# Tuning a nanobody loop by loop against an HMA domain

The target is an HMA domain-containing protein from an unclassified member of the Spirochaetota.

Target sequence: MGHCSGCDGNCSGESCDTHSHGDCGGCEDITLTIKNFSQEAGRASLKMLSRFTAVKKSRLSGNKLLFKLASPSEITRIKSFLKDKGIQLV

Starting nanobody, numbered sequentially along the chain: QVQLVESGGGLVQPGGSLRLSCAASGFTLDDYIMGWFRQDPGKEREFVAALVAEIDETAYADSVKGRFTISRDNAKNTLYLQMNNPKPEDTAVYYCARSGGSLNDYLRGNADYWGQGTQVTVSS

Structures and binding changes alike were computed, with a structure prediction model judging the interface of each variant; nothing was measured, and whether any design really binds is unknown.

## CDR3 and CDR1

The first swap was R108Y, in CDR3, the longest of the binder's three binding loops. Scored by the model, R108Y came out as a predicted loss, so the starting design remained the best design so far. Neither version was placed on the target with any confidence, so no contact can be named for R108 or Y108. One possible reason is charge: tyrosine is large and aromatic, but it lacks arginine's full positive charge.

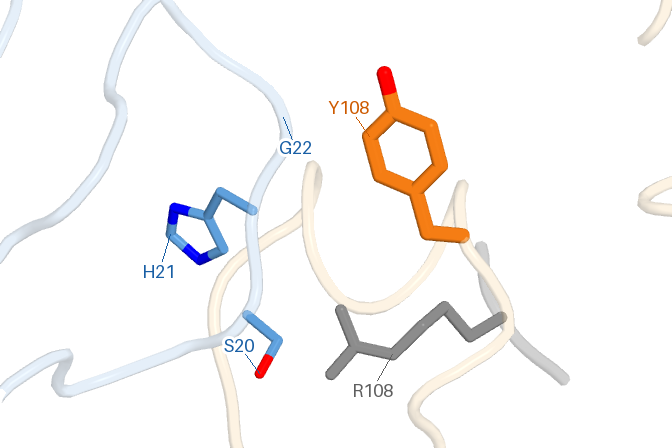
R108Y in close-up, with the old arginine in gray, the new tyrosine in orange and the target's S20, H21 and G22 in blue. These views use one predicted model apiece and draw its polar contacts as dashes; the text goes by what most predictions agree on, which may be fewer bonds.

The next design carried Y32F, in CDR1. Its predicted effect was neutral for binding, and the starting design stayed in front. The swap removes only a hydroxyl group and keeps the aromatic ring, which may be why so little changed. Without a reliable placement for either version, that hydroxyl cannot be tied to any target residue.

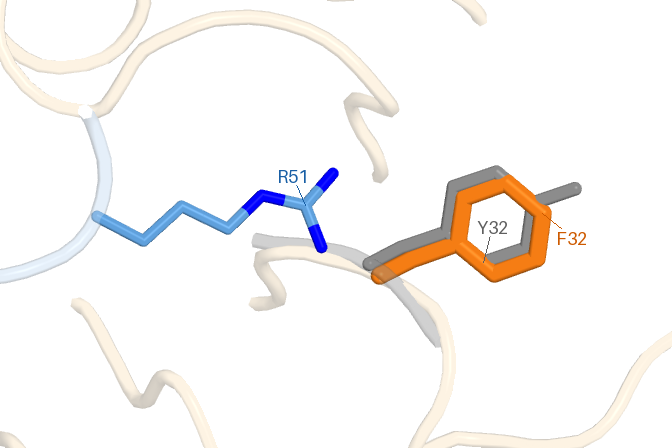
Y32F in close-up, shown with the target's R51.

N104R came next, back in CDR3. In summary, it was a neutral change by prediction, and the best design so far was still the starting one. Arginine is longer than asparagine and brings a positive charge, a considerable change in chemistry. With no dependable pose before or after, the contacts cannot say why it made so little difference.

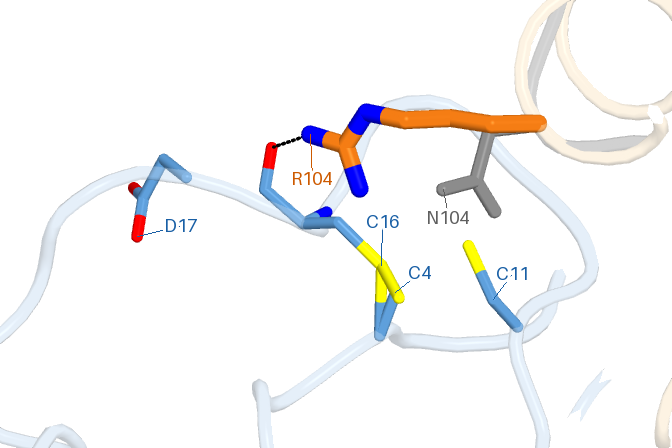
N104R in close-up, with the old binder laid onto the new pose, near the target's C4, C11, C16 and D17.

One position earlier in the same loop, the next swap was L103P. Adding it was expected to make binding weaker, and the starting design was kept. Proline is smaller than leucine and its ring stiffens the chain, so it may have suited this loop poorly. That remains a guess, since the model did not settle on where either version sits.

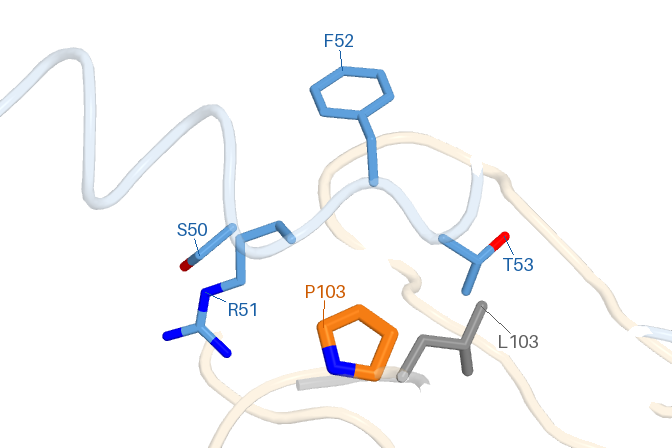
L103P in close-up, with the old binder laid onto the new pose, near the target's S50, R51, F52 and T53.

R108I returned to the position of the first swap. When it was modeled, the complex with the target was predicted to be destabilized, and the best design so far did not change. Isoleucine is greasy and uncharged. It has little in common with tyrosine except that both remove arginine's positive charge, so the two results together hint that this charge was useful. No trusted contact shows where it would act.

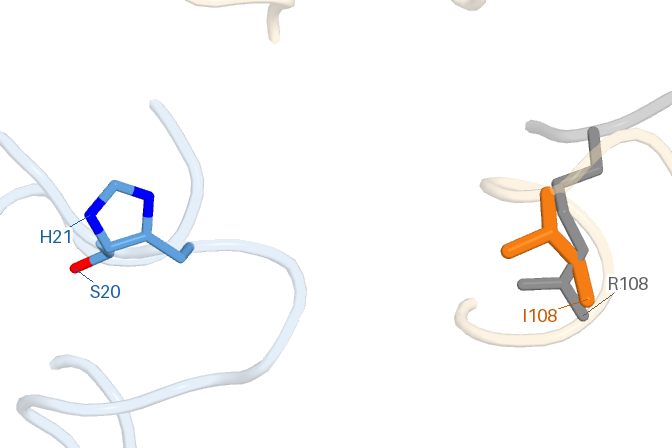
R108I in close-up, shown with the target's S20 and H21.

Y32R brought a second change to the CDR1 tyrosine. Scored like the others, it was a predicted loss, and the starting design held its place. Unlike Y32F, this swap gives up the aromatic ring and adds a positive charge; either could account for the drop. The pose was again too uncertain to show what R32 would meet on the target.

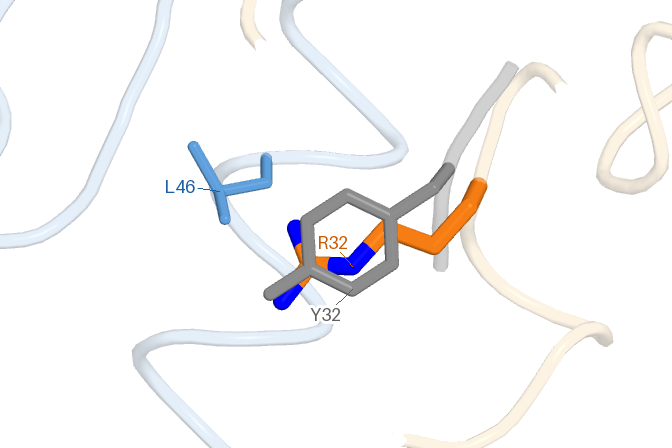
Y32R in close-up, with the old binder laid onto the new pose, near the target's L46.

Y32W placed a larger aromatic side chain at the same position. The predicted effect was neutral for binding, leaving the starting design as the best so far. Phenylalanine, tyrosine and tryptophan thus came out much alike, while arginine did not. Aromatic character may be what matters at position 32, although no reliable contact was available to confirm it.

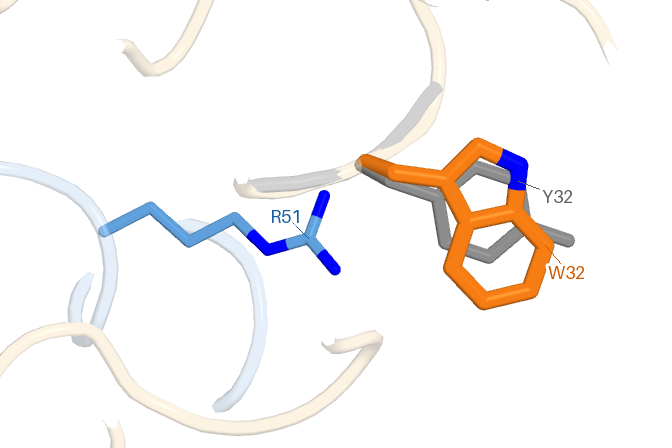
Y32W in close-up, with the old binder laid onto the new pose, near the target's R51.

## CDR2 and the middle of CDR3

E54W moved to CDR2, replacing an acidic side chain with a bulky aromatic one. In summary, the model saw a setback, and the starting design was carried forward once more. The swap removes a negative charge and adds a good deal of size, and either might have hurt. Neither E54 nor W54 had a placement firm enough to name a partner on the target.

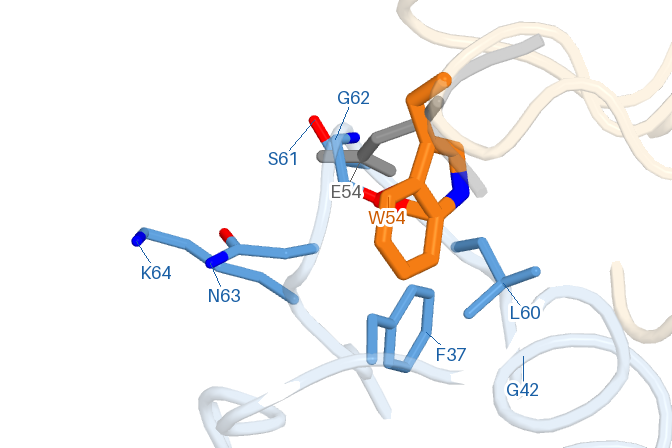
E54W in close-up, with the old binder laid onto the new pose, near the target's F37, G42, L60, S61, G62, N63 and K64.

The next design made two swaps together, L103Y and N104D, side by side in CDR3. Adding the pair was predicted to make binding tighter, and this double variant became the best design so far.

For L103 and N104 there had been no reliable contacts to describe. Now the model offered some. The backbone of Y103 hydrogen-bonded with the backbone of the target's S50, and its side chain lay against the target's R51 and T53. D104 formed a salt bridge with the target's K56, as opposite charges can. Because the swaps arrived together, the gain cannot be assigned to either one.

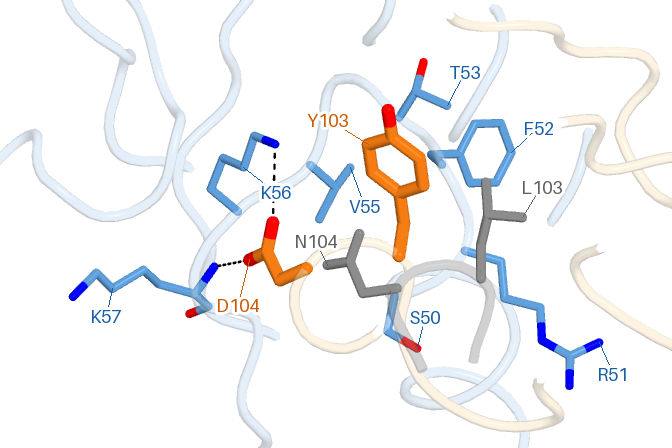
L103Y and N104D in close-up, shown with the target's S50, R51, T53 and K56.

D104Q then changed one of those two new residues. When it was modeled, the complex was predicted to be further stabilized, and D104Q joined L103Y in the best design so far.

The aspartate's salt bridge with the target's K56 was gone; Q104 rested against that lysine instead. The binder also shifted on the target. I55 in CDR2 came to lie against the target's R51, and the backbone of G101 gained a hydrogen bond to the same arginine, while Y103 lost its contact there. Trading a salt bridge for a neutral contact would not by itself suggest a gain, so the benefit may come from the shift as a whole.

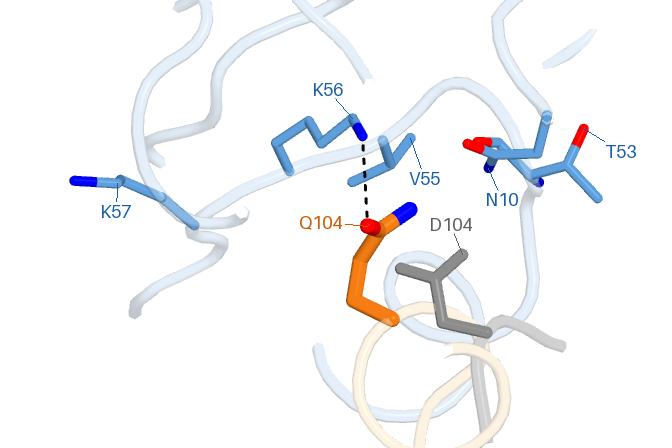
D104Q in close-up, shown with the target's T53, V55 and K56.

A59N was a swap near the end of CDR2. Scored against the best design so far, it was a large predicted loss, and the design with Y103 and Q104 was retained. A59 had made only slight contact with the target's T53, and N59 held no lasting contact at all. Elsewhere, Y103 regained its place against the target's R51, but the G101 backbone hydrogen bond to that arginine disappeared. Asparagine is larger and more polar than alanine, which may have disturbed a close fit; the modest contact at A59 does not explain so large a drop.

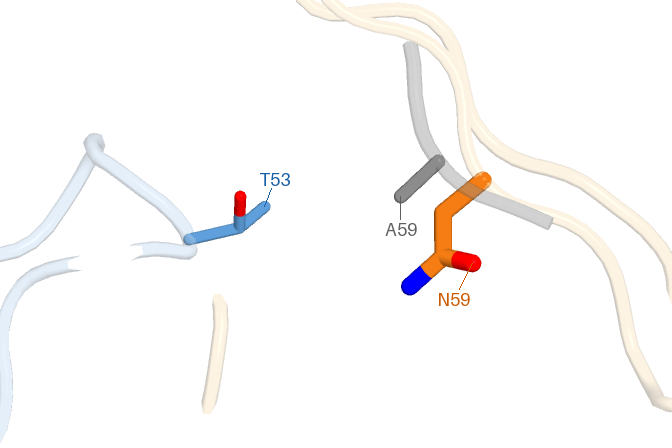
A59N in close-up, shown with the target's T53.

E54S revisited the acidic residue in CDR2. Its effect was predicted to be strongly unfavorable for binding, and the best design so far was unchanged. In that design E54 had a clear role: a salt bridge with the target's R51, along with contact against the target's F81. With S54, the model no longer found a dependable placement. Serine is short and uncharged, so it cannot replace that salt bridge. Tryptophan, which had also done worse here in the starting design, lacks the charge too.

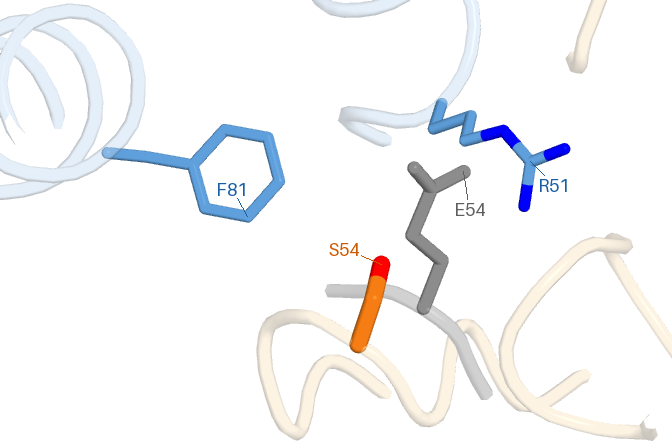
E54S in close-up, shown with the target's R51 and F81.

G100Q added a long polar side chain in CDR3, where glycine has none. In summary, it was predicted to be a neutral change, and the best design so far kept its glycine. The backbone at position 100 hydrogen-bonded to the target's R51 both before and after, although the binder shifted somewhat. Since the backbone makes this bond, changing the side chain need not remove it, which fits the small effect.

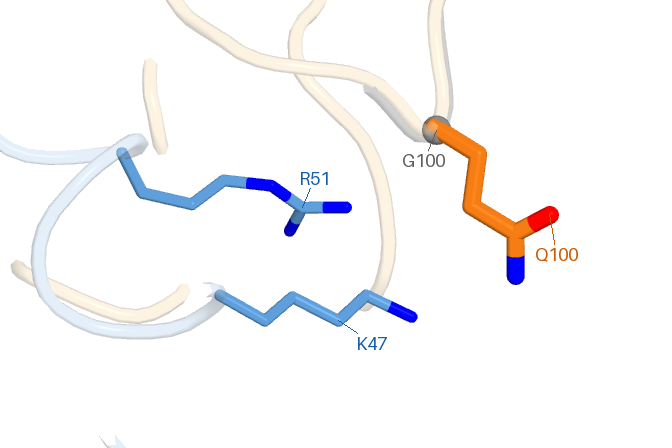
G100Q in close-up, with the old binder laid onto the new pose, near the target's K47 and R51.

## CDR2 against the target's helices, with CDR3 and CDR1 alongside

E57Y changed the second acidic residue of CDR2. Adding it was expected to make binding much weaker, and E57 stayed in the best design so far. That glutamate had been busy. It formed a salt bridge with the target's R77 and lay against it, and its side chain hydrogen-bonded to both the backbone and the side chain of the target's T53. It also sat near the target's E74, a like charge that would be expected to count against it. With Y57 the confident pose was lost. Tyrosine can hydrogen-bond but has no negative charge to offer R77, which probably matters here.

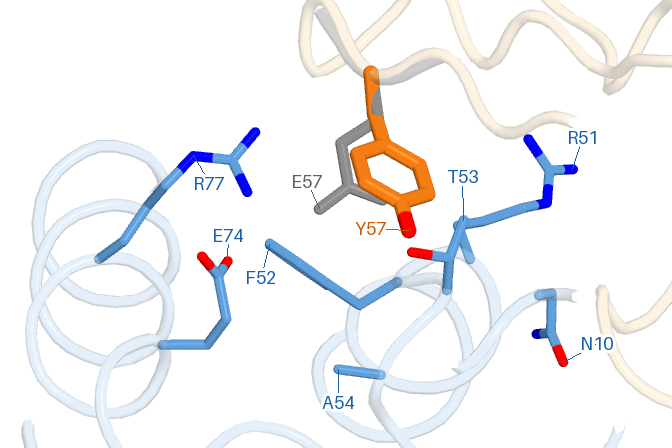
E57Y in close-up, with the variant laid onto the earlier design's pose, near the target's T53, E74 and R77.

V52F enlarged a greasy side chain in the same loop. When it was modeled, the complex was predicted to be strongly destabilized, and valine was kept in the best design so far. V52 had rested against the target's R51, while F52 of the binder had no pose the model could stand behind. Both side chains are greasy, so the added size is the likelier problem.

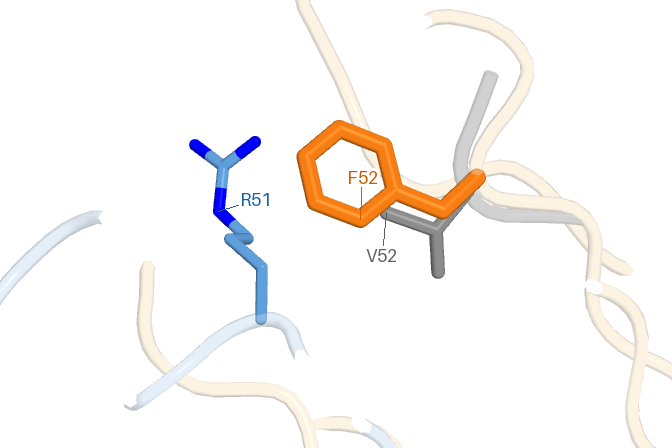
V52F in close-up, with the variant laid onto the earlier design's pose, near the target's R51.

S102F made a similar jump in size within CDR3, just before Y103. Scored by the model, it was a large predicted loss, so the best design so far retained S102. The serine had sat against the target's S50, a contact between two small polar residues. No trustworthy placement remained with phenylalanine, which is probably too bulky for this spot.

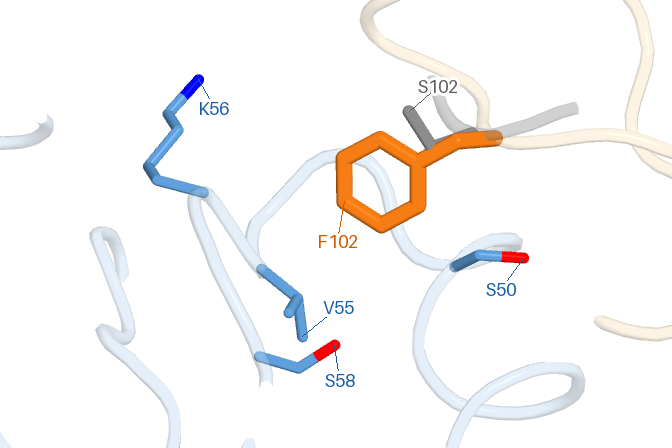
S102F in close-up, shown with the target's S50, V55, K56 and S58.

I33N replaced a greasy CDR1 residue with a polar one. The predicted effect was strongly unfavorable for binding, and the best design so far still had I33. The isoleucine had lain against the target's R51, whose side chain has a long greasy stretch below its charged end. Asparagine is smaller and polar, so it may offer that stretch less, and the model no longer gave a confident pose.

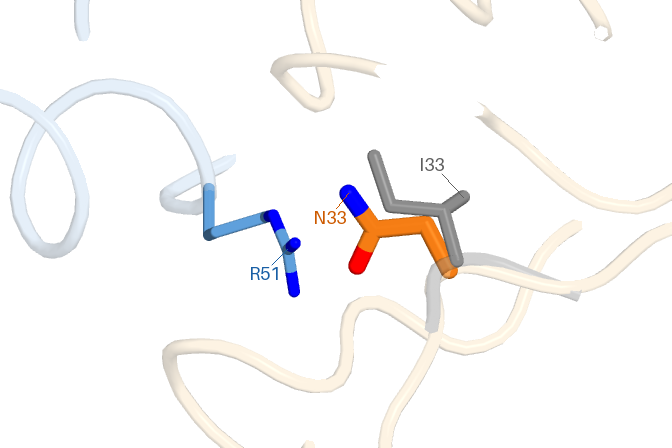
I33N in close-up, with the variant laid onto the earlier design's pose, near the target's R51.

I55T put a smaller, more polar side chain between the two CDR2 glutamates' neighborhoods. In summary, it was a large predicted improvement, and T55 entered the best design so far.

I55 had touched the target's R51, F52 and F81, and its backbone had hydrogen-bonded to the target's R77. T55 kept the contacts with R51 and F52 and the backbone hydrogen bond, but gave up F81. The binder also shifted. Threonine's smaller size may allow a better overall fit, but the listed contacts do not account for so large a gain.

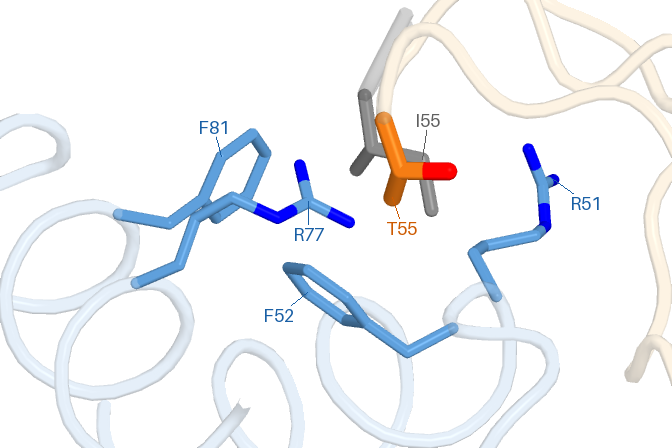
I55T in close-up, shown with the target's R51, F52, R77 and F81.

## The complete interface

The overall best is this last design, which differs from the starting nanobody by I55T, L103Y and N104Q. It was predicted to bind far better than the start, through an interface modeled with moderate confidence.

Final design: QVQLVESGGGLVQPGGSLRLSCAASGFTLDDYIMGWFRQDPGKEREFVAALVAETDETAYADSVKGRFTISRDNAKNTLYLQMNNPKPEDTAVYYCARSGGSYQDYLRGNADYWGQGTQVTVSS

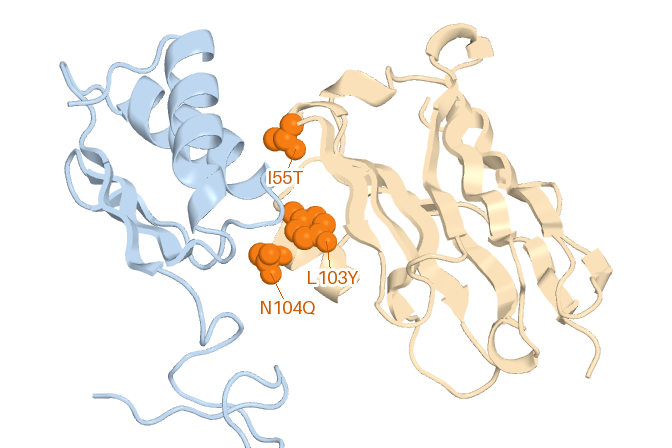
The whole final complex, with the target in pale blue, the binder in pale orange and the side chains that differ from the start as orange spheres.

## What this target wants from a binder

The predictions favor a binder that gathers around the target's R51. In the final model, the backbones of D31, G100 and G101 hydrogen-bond to it, I33, V52 and T55 lie against it, and E54 pairs with its charge. Positions 33 and 52 appear to want greasy side chains of moderate size: polar asparagine failed by prediction at 33, and bulky phenylalanine at 52.

Negative charge matters most in CDR2. E54 answers the target's R51 and E57 answers its R77, while E57 also hydrogen-bonds to T53. None of the uncharged replacements tested at these two positions held up in the model. Between them, position 55 favored threonine over isoleucine, even at the cost of a contact with F81. At position 59, small alanine was much preferred to asparagine, for reasons the contacts leave unclear.

In CDR3, S102 should stay small beside the target's S50. Y103 belongs to the favored design, with a backbone hydrogen bond to S50 and contact with T53, but it arrived together with a change at 104, so its own share is unknown. Proline at 103 looked unfavorable in the starting design. At 104, glutamine beside the target's K56 did better than aspartate, a reminder that a salt bridge does not always give the best predicted fit. Position 100 is more forgiving, since its backbone makes the contact.

Two lessons are weaker, because they come from designs without a confident pose: keep an aromatic residue at 32, and keep arginine at 108. Above all, the predictions warn against removing the CDR2 acids or forcing bulk into the close contacts at 52 and 102.